# Side-chain replacements in a minibinder against holo-[acyl-carrier-protein] synthase

The target is holo-[acyl-carrier-protein] synthase from Bacteroidota, the enzyme that attaches phosphopantetheine to acyl carrier protein. The site comprises a helical surface of aromatic and charged residues and an adjoining tryptophan-bearing loop. All structures and outcomes below are computed, and none has been tested by experiment.

Target sequence: MILGIGTDLVETARLARRLDDRQFLETVFTSAEIKYCLSKGHPEQHLAARFAAKEAYMKALGTGWSKHADFKEIEVQNSPEGGPLIVLSGATKRYFDKSELKDIFVSLSHTSQHAVAYIIITK

Starting minibinder, 76 residues: MTVKEQVEEILKIAKELREKFKGSNTTLRIEQNPKEKDRFSAFWYDYDSGFHFNFENIGIPMMNAVLTILQYYADR

Binder strand 3 runs along the target loop, and binder Phe51, Phe53, Phe55, Met62, Ala65, Val66 and Ile69 surround target Trp65. Binder helix 2 continues past target Gln23 and Phe24, ending in a short tail beside target Arg14, Arg17 and Arg18. Each mutant is made from, and compared with, the best design so far, called the incumbent.

(1) Y72F+Y73F leaves predicted binding essentially unchanged. Both helix 2 rings lose their hydroxyls. Phe72 still lies against target Arg14, Arg18, Phe24 and Phe51, while Phe73 trades a hydrogen bond to target Glu55 for packing against that residue and target Phe51. Neither hydroxyl seems essential, and the starting design remains the incumbent.

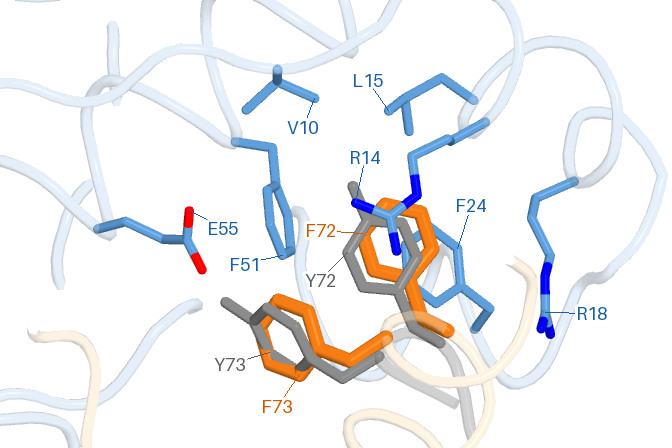
Y72F+Y73F beside target Arg14, Phe24, Phe51 and Glu55, with old side chains gray, new ones orange and target residues blue. Only one of the repeated predictions is pictured each time, with dashes for its possible hydrogen bonds; the text counts only contacts that most of the models share.

(2) With F55L+Y72F, predicted binding is again about the same. Leu55 on strand 3 touches target Trp65 and Ser66 as phenylalanine does, and Phe72 behaves as before. An aliphatic side chain apparently suffices at position 55.

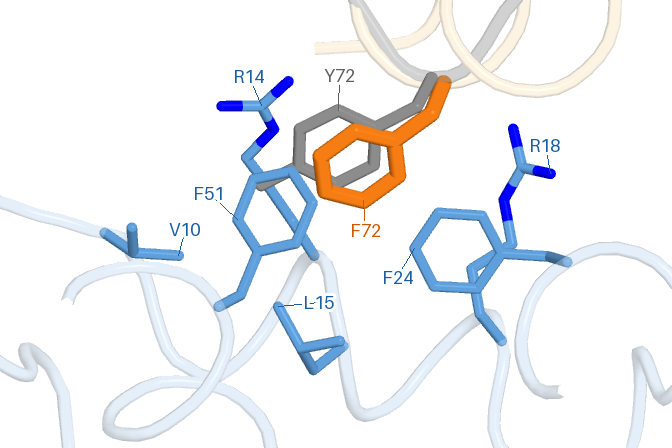
Y72F among target Arg14, Leu15, Arg18, Phe24 and Phe51.

(3) H52S+T68N makes no appreciable difference to predicted binding. Ser52 gives up contact with target Thr63 and Gly64 but keeps the main-chain hydrogen bond to target Trp65, which needs no particular side chain. On helix 2, Asn68 still touches target Gln23, without threonine's hydrogen bond to it or its contact with target Phe24.

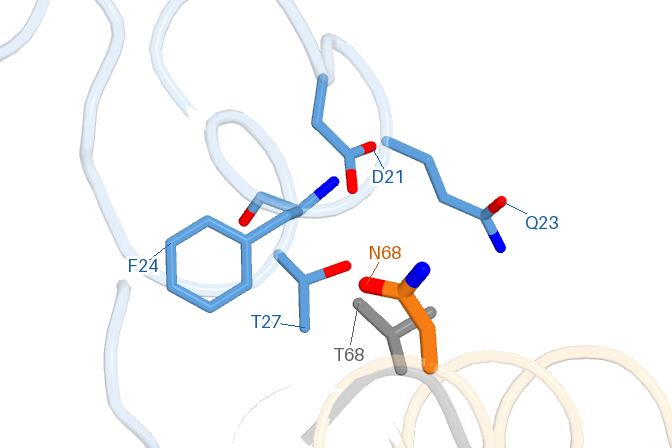
T68N near target Gln23, Phe24 and Thr27.

(4) Predicted binding holds steady with F51L+D75P. Leu51 on strand 3 meets target Glu55 and Lys59 but misses target Met58, Trp65 and Phe71, which the ring reaches. In the tail, Pro75 forfeits aspartate's salt bridges to target Arg17 and Arg18, suggesting that these ion pairs contribute little.

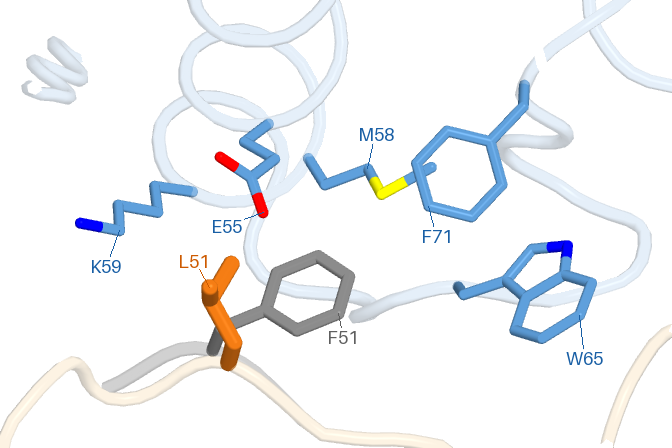
F51L with target Glu55, Met58, Lys59, Trp65 and Phe71.

(5) Y73L+D75V greatly reduces predicted binding. The replacements remove the groups that bond to target Glu55, Arg17 and Arg18, and the mutant cannot be placed reliably on the target, so its contacts offer no explanation. Since mutant 4 tolerates losing Asp75, leucine at position 73 is a plausible cause, although valine may share the blame.

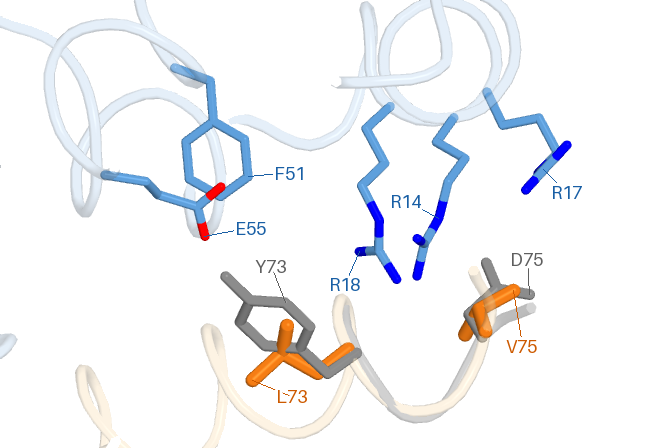
Y73L+D75V laid onto the earlier design's pose, with target Arg14, Arg17, Arg18, Phe51 and Glu55.

(6) For T68Y+Q71A, predicted binding is effectively unchanged. Tyr68 preserves the hydrogen bond to target Gln23 while losing contact with target Phe24. Nearby on helix 2, Gln71 only grazes target Arg18, and Ala71 bonds to it through the backbone, so the glutamine side chain appears dispensable.

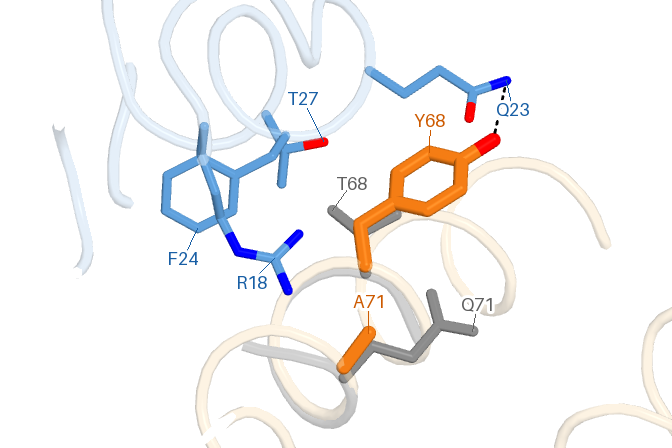
T68Y+Q71A beside target Arg18, Gln23, Phe24 and Thr27.

(7) F51G+Y72S reduces predicted binding. Gly51 has no side chain to lay against target Glu55, Met58, Trp65 and Phe71. Ser72 hydrogen-bonds to target Arg14 and touches target Phe24, but falls short of target Arg18 and Phe51. Lost nonpolar packing probably explains the decline, though the two rings' contributions cannot be separated.

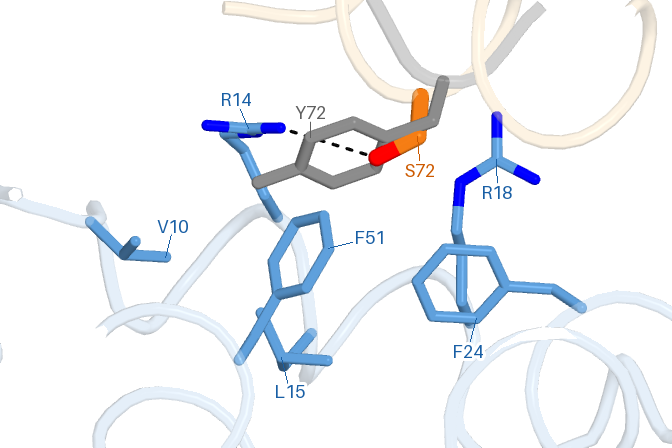
Y72S among target Arg14, Arg18, Phe24 and Phe51.

(8) H52M+M62K improves predicted binding, and this mutant becomes the incumbent. On helix 2, Lys62 exchanges methionine's contact with target Trp65 for a salt bridge to target Asp70. Met52 loses contact with target Thr63 and Gly64 but retains the main-chain bond to target Trp65, and binder Asn54 adds another. That extra bond also appears in mutants 2 and 3 without benefit, which makes the new charge pair the likelier explanation.

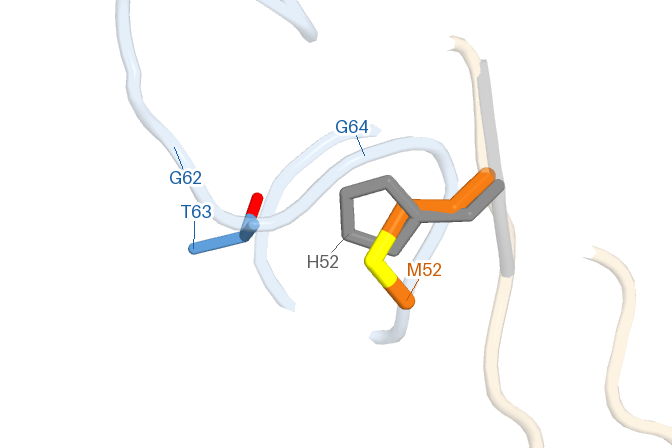
H52M alongside target Gly62, Thr63 and Gly64.

(9) With A65M+Y73I, predicted binding is reduced. Met65 on helix 2 contacts target Thr27, whereas alanine touches target Trp65, and Ile73 cannot supply tyrosine's hydrogen bond to target Glu55. Taken with mutant 5, this suggests that branched aliphatic residues suit position 73 poorly, perhaps because they offer neither a flat ring nor a polar tip. Neither mutant isolates the effect.

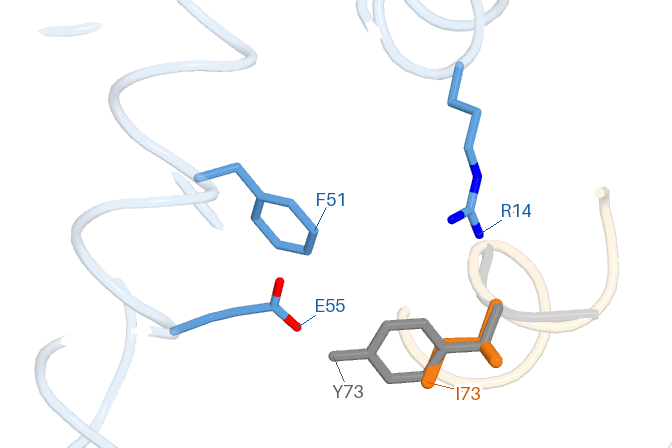
Y73I near target Arg14, Phe51 and Glu55.

(10) M52H+R76P leaves predicted binding much as it is. The restored His52 regains target Thr63 and Gly64, while the terminal Pro76 keeps a backbone hydrogen bond with target Arg17 and rests on target Arg14. Unless proline masks a loss, Met52 is unnecessary, which again points to Lys62 for the gain in mutant 8.

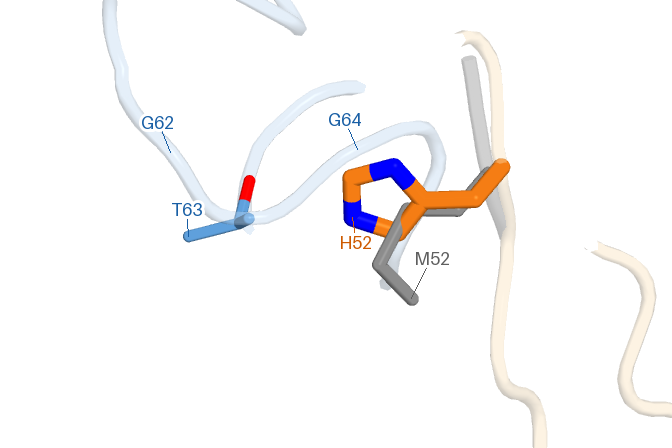
M52H alongside target Gly62, Thr63 and Gly64.

(11) Predicted binding is practically unchanged by T68I+R76S. Ile68 replaces the hydrogen bond to target Gln23 with packing across target Gln23, Phe24 and Thr27, and Ser76 merely brushes target Arg14 and Arg17. Position 68 thus seems to accept polar, aromatic and aliphatic residues alike.

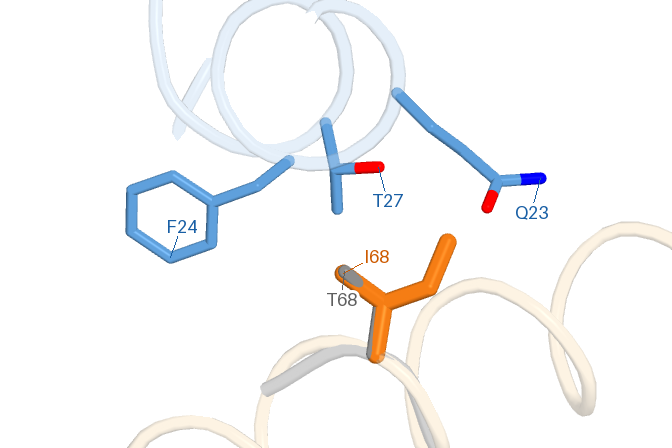
T68I with target Gln23, Phe24 and Thr27.

(12) The strand 3 pair F53H+N54G reduces predicted binding. His53 still touches target Trp65 and adds a hydrogen bond to its backbone, and Gly54 keeps its own main-chain bond there. However, binder Ser49 loses its bond to target Lys59, and binder Phe51 leaves target Glu55 and Met58. Flexible glycine may loosen the strand, or polar histidine may suit the tryptophan less well.

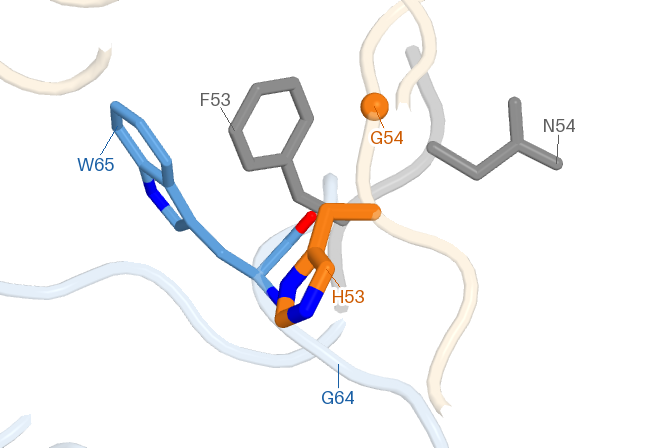
F53H+N54G beside target Gly64 and Trp65.

(13) D75G+R76M has little effect on predicted binding. Gly75 gives up the salt bridge to target Arg18, and the backbone hydrogen bond at position 76 moves from target Arg17 to Arg18. As in mutant 4, the tail's charges appear to matter little.

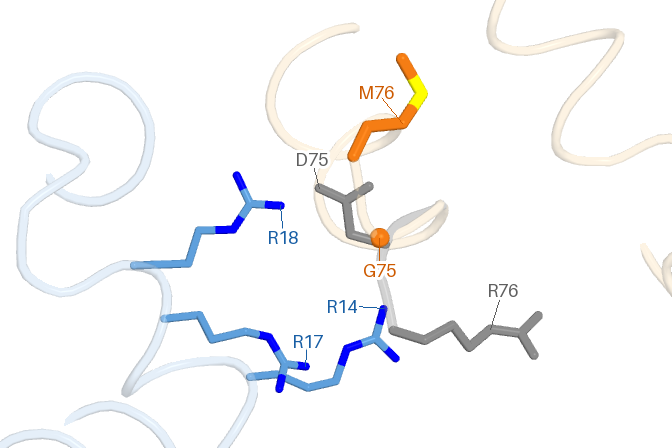
D75G+R76M near target Arg14, Arg17 and Arg18.

(14) With F51Y+I69F, predicted binding is sharply reduced. Tyr51 forms a hydrogen bond to target Asp8 but loses target Met58. On helix 2, Phe69 keeps target Trp65 and Phe71 and gains target Phe51, while abandoning isoleucine's contacts with target Phe24 and Thr27. Either larger side chain could fit poorly in this closely packed region, and the contacts do not settle which.

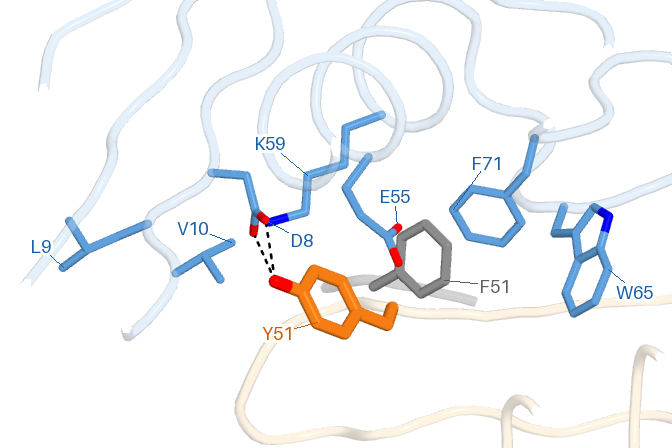
F51Y with target Asp8, Glu55, Lys59, Trp65 and Phe71.

(15) With F53I+Y73K, predicted binding is improved, and both replacements pass into the incumbent. Lys73 forms a salt bridge with target Glu55 in place of tyrosine's hydrogen bond. Ile53 maintains nonpolar contact with target Trp65, and neighbouring binder Met52 now reaches target Thr63 and Gly64. Charge pairing is a plausible source of the gain, but isoleucine's preference for strands may also help.

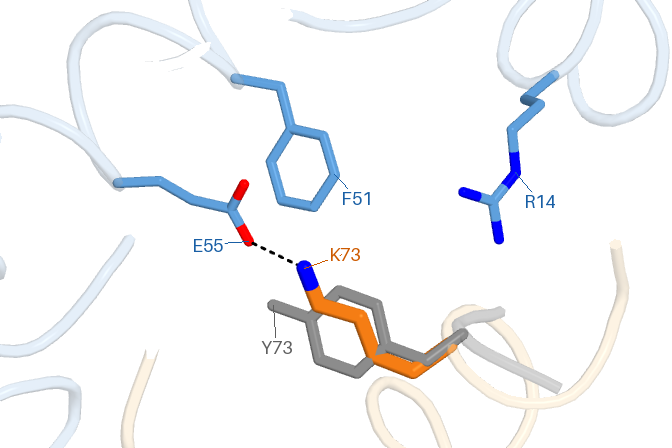
Y73K near target Arg14, Phe51 and Glu55.

(16) N54L+Y72P severely reduces predicted binding. The binder shifts on the target, and neither new residue holds a stable contact. Lost are Asn54's main-chain bond to target Trp65 and Tyr72's packing against target Arg14, Arg18, Phe24 and Phe51. Proline lacks an amide hydrogen and probably distorts helix 2, although a contribution from Leu54 cannot be excluded.

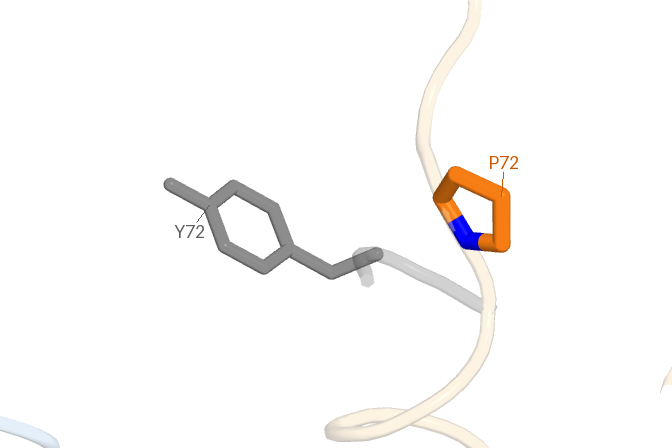
Y72P, with the old binder laid onto the new pose and no target residue close enough to draw.

The best design overall is mutant 15, which carries H52M+F53I+M62K+Y73K and has greatly improved predicted binding relative to the start.

Final sequence: MTVKEQVEEILKIAKELREKFKGSNTTLRIEQNPKEKDRFSAFWYDYDSGFMINFENIGIPKMNAVLTILQYKADR

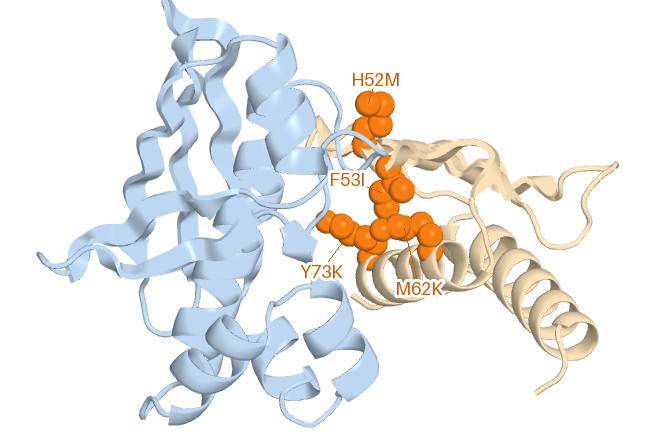
The whole final complex, with the target pale blue, the binder pale orange and side chains that differ from the start as orange spheres.

The predictions favor a binder that pairs its strand backbone with target Trp65, here through positions 52 and 54, and surrounds that tryptophan with nonpolar side chains at 53, 55, 65, 66 and 69. They also favor phenylalanine or leucine at binder position 51, and an aromatic ring at 72 against target Arg14, Arg18, Phe24 and Phe51. Both improved mutants add a lysine opposite a target carboxylate, at 62 facing Asp70 and at 73 facing Glu55, though each comes with a second replacement. The side chains at binder positions 52, 68, 75 and 76 are comparatively free to vary.

The changes to avoid, all modelled only in pairs, are shrinking binder positions 51 and 72 together, enlarging 51 and 69 together, leucine or isoleucine at 73, histidine and glycine at 53 and 54, and proline at 72 within the helix.